User: The target is large ribosomal subunit protein uL23 from unclassified Mycoplasmatales: MIIQKPILSEKSKLIHQNNNNVYSFYVLPSANKYQIKDALQKMFQVKIKKIRTSRQKPVLQKTKYLQKLPGKIYTKPSKKAFIELSSGQKLPNIFQE

The starting nanobody, numbered sequentially, is: QVQLVESGGSLVQPGGSLRLSCAASGRTSSIYFIGWFRQAPGKEREFVAAIIWGGNITNYADSAKGRFTLSRDNTKNTVYLQMNSLKPDDTAVYYCAAQTNLYYPGVAEGYDYWGQGTQVTVSS

Folding the sequences together gives this model.
Amino acid sequence: MIIQKPILSEKSKLIHQNNNNVYSFYVLPSANKYQIKDALQKMFQVKIKKIRTSRQKPVLQKTKYLQKLPGKIYTKPSKKAFIELSSGQKLPNIFQE
Amino acid sequence: QVQLVESGGSLVQPGGSLRLSCAASGRTSSIYFIGWFRQAPGKEREFVAAIIWGGNITNYADSAKGRFTLSRDNTKNTVYLQMNSLKPDDTAVYYCAAQTNLYYPGVAEGYDYWGQGTQVTVSS
């Protein structure tokens, strides 16, 4: 599924303090911003004014249990989407926390 | 974790109206959508309508648009399905369901908690 879950970090809370129209989601890394926008508008029946995406590239993991494994172990790729809804539209609090 | 109790099903005449209730309890803060589904004898369960928990965003099946309305009582953790202009082919057991992992609201497989159902019968 393109839309995976809302982002409820302390950084997300700070972004929302002055604009309750802005929401963040983890999304499928292979999805482009147009696919993400379409999925969110259909799911929530809202109009998205702005969308930005940020992709977290895989990084090398170090773990003591895995030091004996051949090769390198990387984190999963992830993508975040940041949306601004058109004025007068809000999602419930579960999406802000 | 989430419990759902439907009520309000009854026998009504064609053209009549009926209001179903779905009372949610337990960890209701985890709910994304509450949906209504129905199943007639010998048929597959089908989507009727869904409402976002804590808001007014609604999704309706084509068969429900213009006739059925979802609403929510914020003080009672209850969702209502107002059914107007009822037809004999609306006869079914109506199920309330809750989605606690975000998914498309019209897809039954996205709902992880289900009520026991309430019978609606529309006949002359």

All structures and binding effects here are computed, not measured.

Tell me whether G54Y/L102I leaves the nanobody binding better or worse. Its G54 grazes target P92, and L102 packs against target M43, F44 and F95.

Model: Far worse, by prediction, with no reliable pose. Tyrosine may crowd the CDR2 loop, or isoleucine's earlier branching may suit that hydrophobic patch poorly.

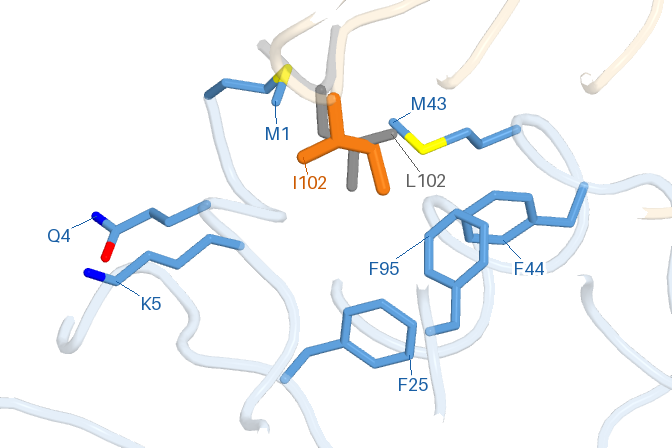
L102I overlaid on the parent pose near target M43, F44 and F95, with the old side chain gray, the new orange and the target blue. Here and below, any dashes link polar atoms that lie close in one sampled model; the text goes by what most predictions agree on, which may be fewer bonds.

User: Rank Y32D/F33W against the parent sequence. Y32 rests on target P6, I94 and F95, and F33 on target M43 and F44.

Model: The parent is predicted to bind far more strongly, and the mutant's placement is uncertain. Aspartate puts charge against nonpolar residues, while tryptophan may be too large.

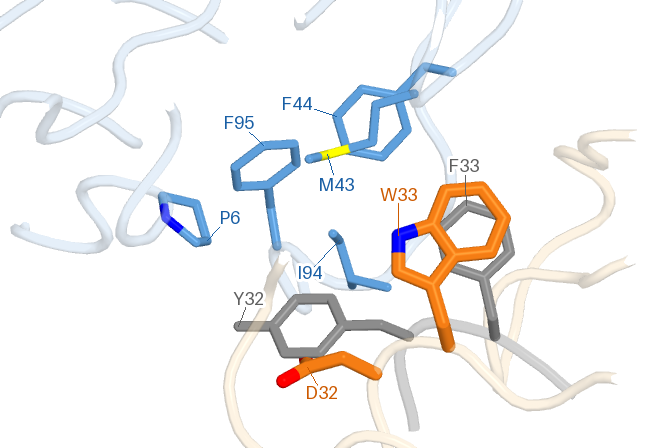
Y32D/F33W with target P6, M43, F44, I94 and F95.

User: Is I57N/Y104E an upgrade? I57 lies against target F44 and Q45, and Y104 against target M1 and M43.

Model: Yes, a predicted upgrade, and it becomes the parent sequence. N57 hydrogen-bonds to the target's F44 backbone, while E104 only brushes its predecessor's partners. Binder N59 gains a bond to the target's M43 backbone, and L102 reaches target F25. Pairing amides with exposed backbone plausibly helps, though neither mutation is tested alone.

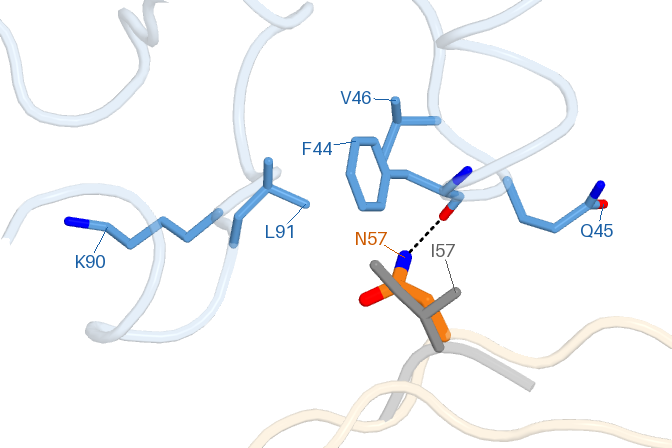
I57N with target F44, Q45 and V46.

User: Would binding be better or worse after S30R/I34V/I52L? S30 skims target I94, I34 has no consistent contact, and I52 sits on target F44, P92 and F95.

Model: Better, the prediction says, so all three carry forward. The mutated positions keep the same contacts, and binder P105 loses its packing on target M43. Leucine may fit more comfortably, but the contacts don't explain the gain.

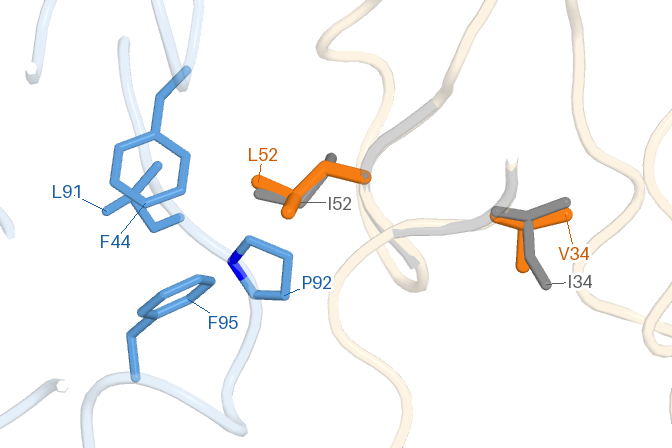
I52L/I34V with target F44, P92 and F95.

User: Could I31M/F33I/T58K give a tighter hold? F33 covers target M43 and F44, while I31 and T58 lightly touch target I94 and Q45, respectively.

Model: No, the predicted hold is far looser, without a dependable pose. Losing F33's flat ring is a plausible cause, though the other mutations could contribute.

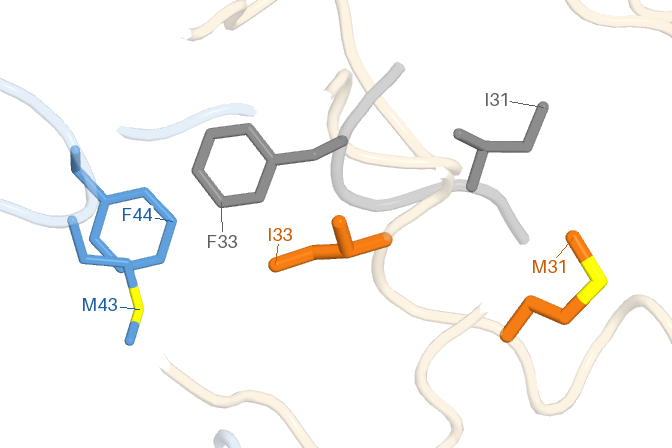
F33I/I31M with target M43 and F44.

User: Tell me whether G54Y/T58L/P105M improves or weakens binding. G54, T58 and P105 just brush target P92, Q45 and M43, respectively.

Model: It is predicted to weaken binding greatly, and no clear pose emerges. Glycine permits unusual backbone angles and proline restricts them, so these residues may matter for loop shape despite touching little.

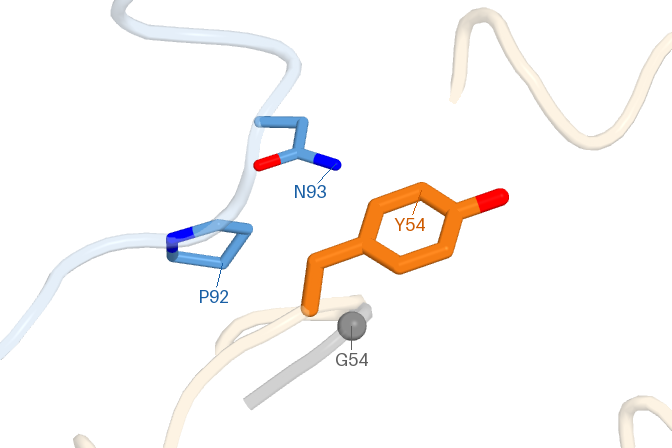
G54Y overlaid on the parent pose near target P92 and N93.

User: Rank S29E/G54R/T58N against the parent sequence. The original residues make only glancing contact with target I94, P92 and Q45, in that order.

Model: The parent looks far stronger in the prediction, and the mutant has no trustworthy pose. A large side chain at binder position 54 is again a suspect, but position 58 changes again too.

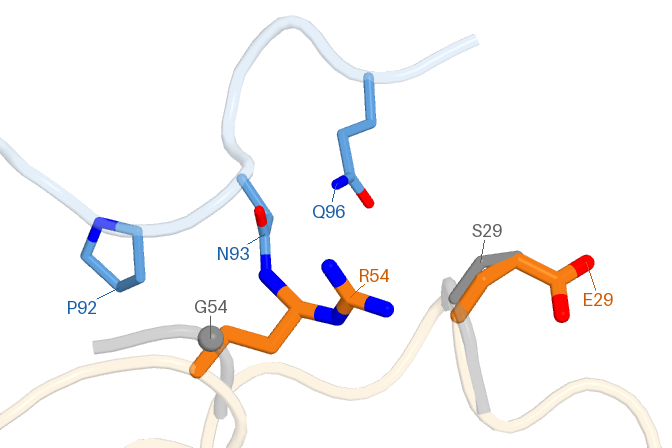
G54R/S29E with target P92, N93 and Q96.

User: Is R30T/G54D/Y103F an upgrade? R30, G54 and Y103 currently graze target I94, P92 and M43, respectively.

Model: No, it's a predicted downgrade. T30 still grazes target I94, D54 packs on target P92, and F103 on target M1. The added contact doesn't explain the loss; replacing glycine may strain the loop.

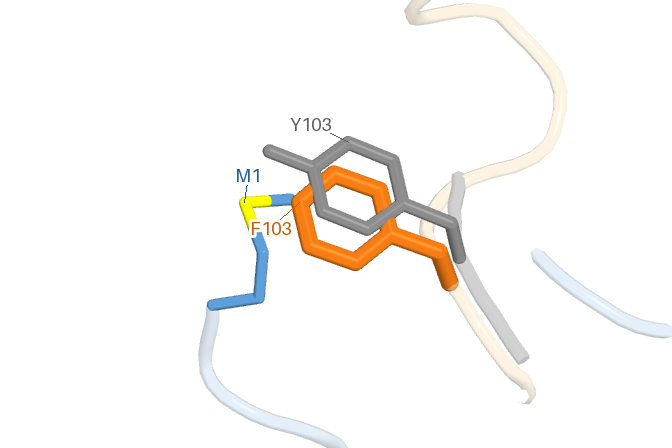
Y103F with target M1.

User: Would binding be better or worse after G55M/A108V/D112N? G55 hardly reaches target P92, and the other two have no lasting contact.

Model: Better, as modelled, and this is the new parent sequence. M55 lies along target K90, L91 and P92, while V108 and N112 still make no stable contact. Binder N57 adds a bond to the target's Q45 backbone, N59 packs on that glutamine, and P105 regains target M43. Methionine's flexible, nonpolar chain probably extends the interface, although its effect isn't isolated.

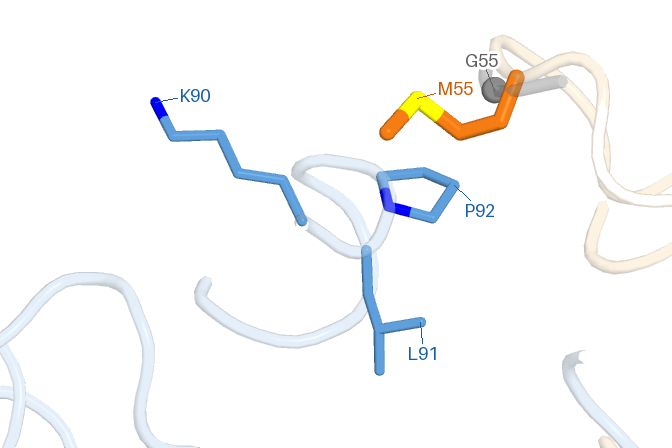
G55M with target K90, L91 and P92.

User: Could S29D/N57L/N59D tighten the hold? S29 skims target I94. N57 hydrogen-bonds to the target backbone at F44 and Q45, and N59 bonds to target Q45 and the M43 backbone.

Model: No, a far looser hold is expected, with no convincing pose. Neither leucine nor charged aspartate can donate a side-chain hydrogen bond, so that network probably unravels.

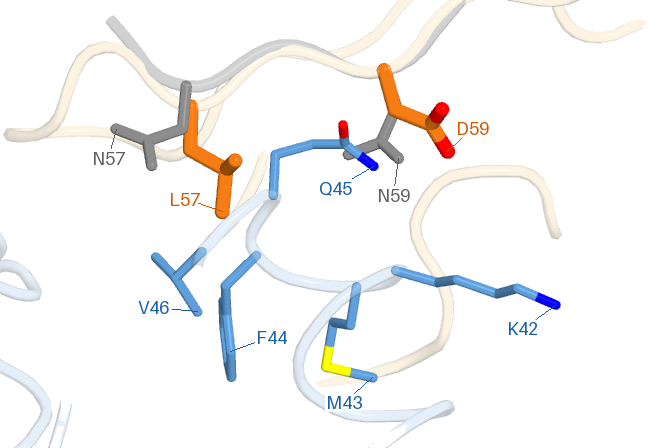
N57L/N59D overlaid on the parent pose near target M43, F44 and Q45.

User: Tell me whether F33Y/L52V makes binding better or worse. F33 contacts target M43 and F44, and L52 contacts target F44, P92 and F95.

Model: Far worse, in the prediction. Y33 keeps its packing and adds a hydrogen bond to the target's M43 backbone, but V52 no longer reaches target F95, and binder M55 loses target K90. The new bond seemingly cannot offset the thinner packing, or the hydroxyl itself fits poorly.

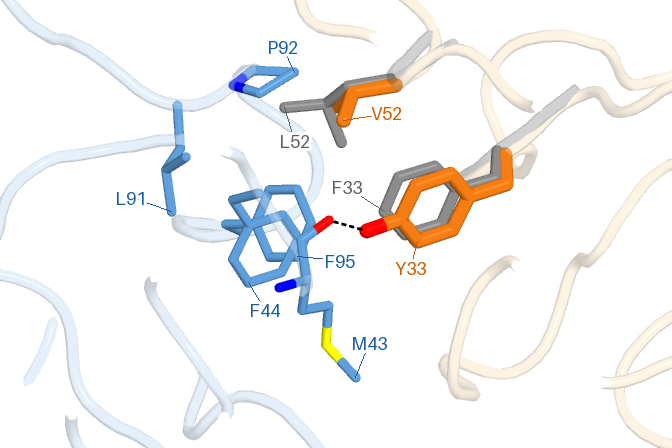
L52V/F33Y with target M43, F44, P92 and F95.

User: Rank M55S/N59F/E104I against the parent sequence. M55 spans target K90 to P92, N59 bonds to target M43 and Q45, and E104 now rests on target M1.

Model: The parent is expected to bind far more strongly, and the mutant's pose is unresolved. Serine likely gives up methionine's reach, and phenylalanine cannot replace the amide's hydrogen bonds.

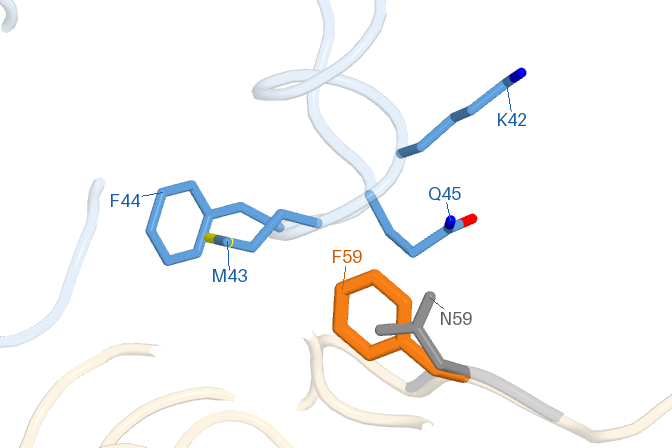
N59F overlaid on the parent pose near target M43, F44 and Q45.

User: Is Y32N/T58V an upgrade? Y32 packs against target P6, I94 and F95, and T58 brushes target Q45.

Model: No, it's a steep predicted downgrade with no settled pose. Small, polar asparagine probably cannot cover that nonpolar patch, though every mutant altering T58 also fares badly.

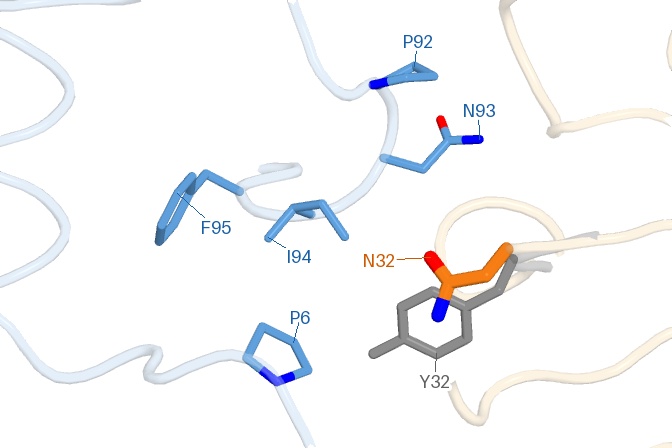
Y32N with target P6, I94 and F95.

User: Would binding be better or worse after M55D/N57F? M55 lies on target K90, L91 and P92, and N57 bonds to the target's F44 and Q45 backbone.

Model: Apparently far worse, with no reliable pose predicted. Aspartate might pair with target K90, but it sacrifices nonpolar surface, and phenylalanine forfeits the backbone bonds.

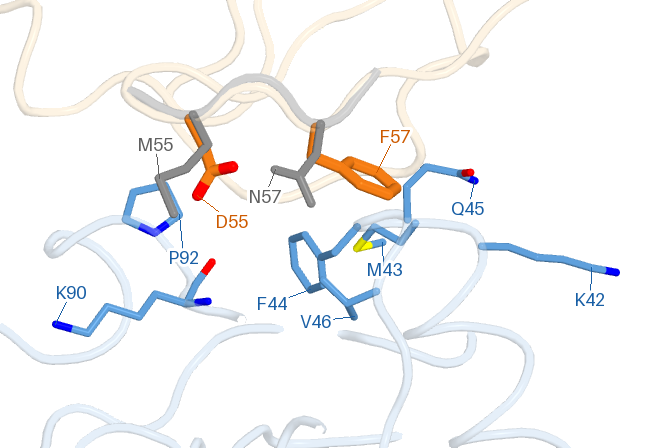
N57F/M55D overlaid on the parent pose near target F44, Q45, K90 and P92.

User: Could R30K/Y103E/P105M give a tighter hold? R30 grazes target I94, Y103 now packs on target M1, and P105 on target M43.

Model: No, the computed hold is far looser. K30 and E103 keep those partners, but M105 moves onto target F44 and Q45, and the pose shifts. Binder Y32 loses target P6, L52 loses target F95, and N59 loses its backbone bond. Replacing proline may reshape CDR3 and dislodge these contacts.

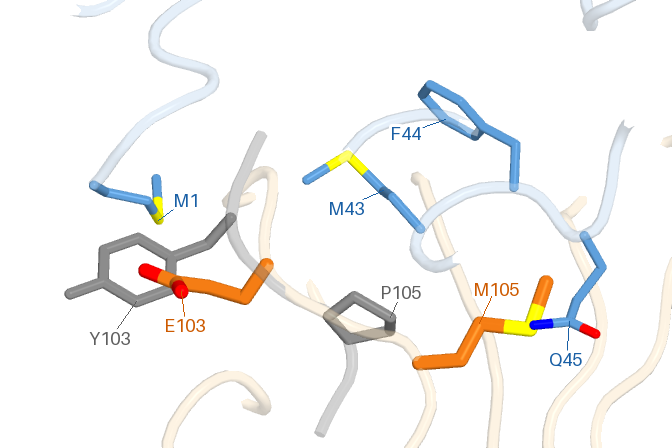
P105M/Y103E with target M1, M43, F44 and Q45.

User: Tell me whether Y32F/W53F/P105R helps or hurts binding. Y32 sits on target P6, I94 and F95, W53 skims target P92, and P105 rests on target M43.

Model: It is predicted to hurt greatly, leaving the pose uncertain. Both aromatic swaps are conservative, so exchanging rigid proline for long, charged arginine is a natural suspect, though unproven.

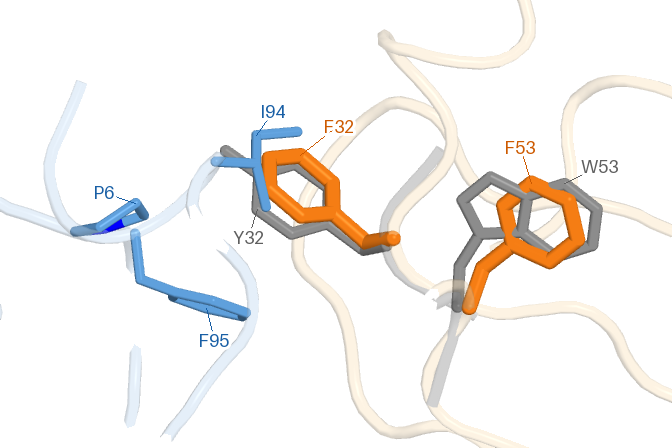
Y32F/W53F overlaid on the parent pose near target P6, I94 and F95.

User: Rank Y32W/L102A against the parent sequence. Y32 contacts target P6, I94 and F95, and L102 now contacts target P6, F25, M43, F44 and F95.

Model: The parent is predicted to be far stronger, and the mutant has no credible pose. Alanine likely leaves a cavity in the hydrophobic center, and tryptophan may crowd its edge.

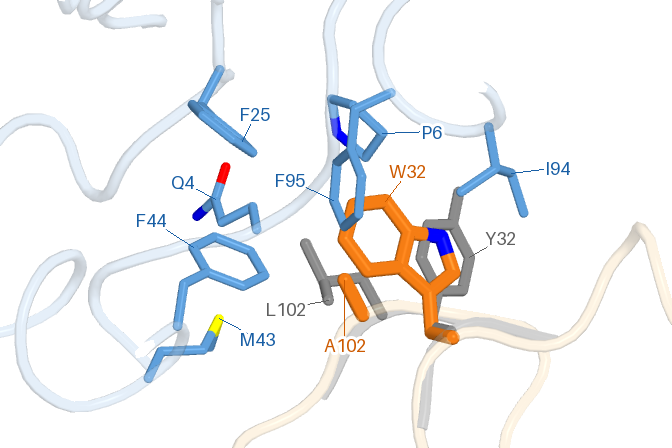
L102A/Y32W overlaid on the parent pose near target P6, F25, M43, F44 and F95.

User: Which design is best overall, and what does this target want?

Model: The best carries S30R/I34V/I52L/G55M/I57N/Y104E/A108V/D112N, with a confidently modelled interface and far better predicted binding than the start: QVQLVESGGSLVQPGGSLRLSCAASGRTSRIYFVGWFRQAPGKEREFVAAILWGMNNTNYADSAKGRFTLSRDNTKNTVYLQMNSLKPDDTAVYYCAAQTNLYEPGVVEGYNYWGQGTQVTVSS

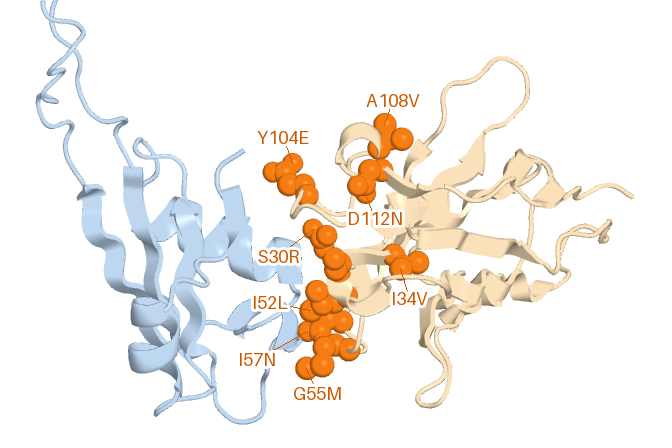
The final complex, with the target pale blue, the binder pale orange and the mutated side chains as orange spheres.

The predictions favor close-fitting hydrophobic side chains over target P6, F25, M43, F44, P92, I94 and F95, supplied by the binder's aromatic Y32 and F33 and its leucines at 52 and 102. They also favor a long nonpolar residue at binder position 55 along target K90 to P92, and asparagines at 57 and 59 to hydrogen-bond with target M43 to Q45. At the edge, binder Y103 and E104 meet target M1, and P105 meets target M43.

They disfavor shrinking, enlarging or charging the binder's hydrophobic core, removing those amides, and replacing G54, T58 or P105 despite their modest contact. Because every mutant combines mutations, these preferences for individual positions remain inferences.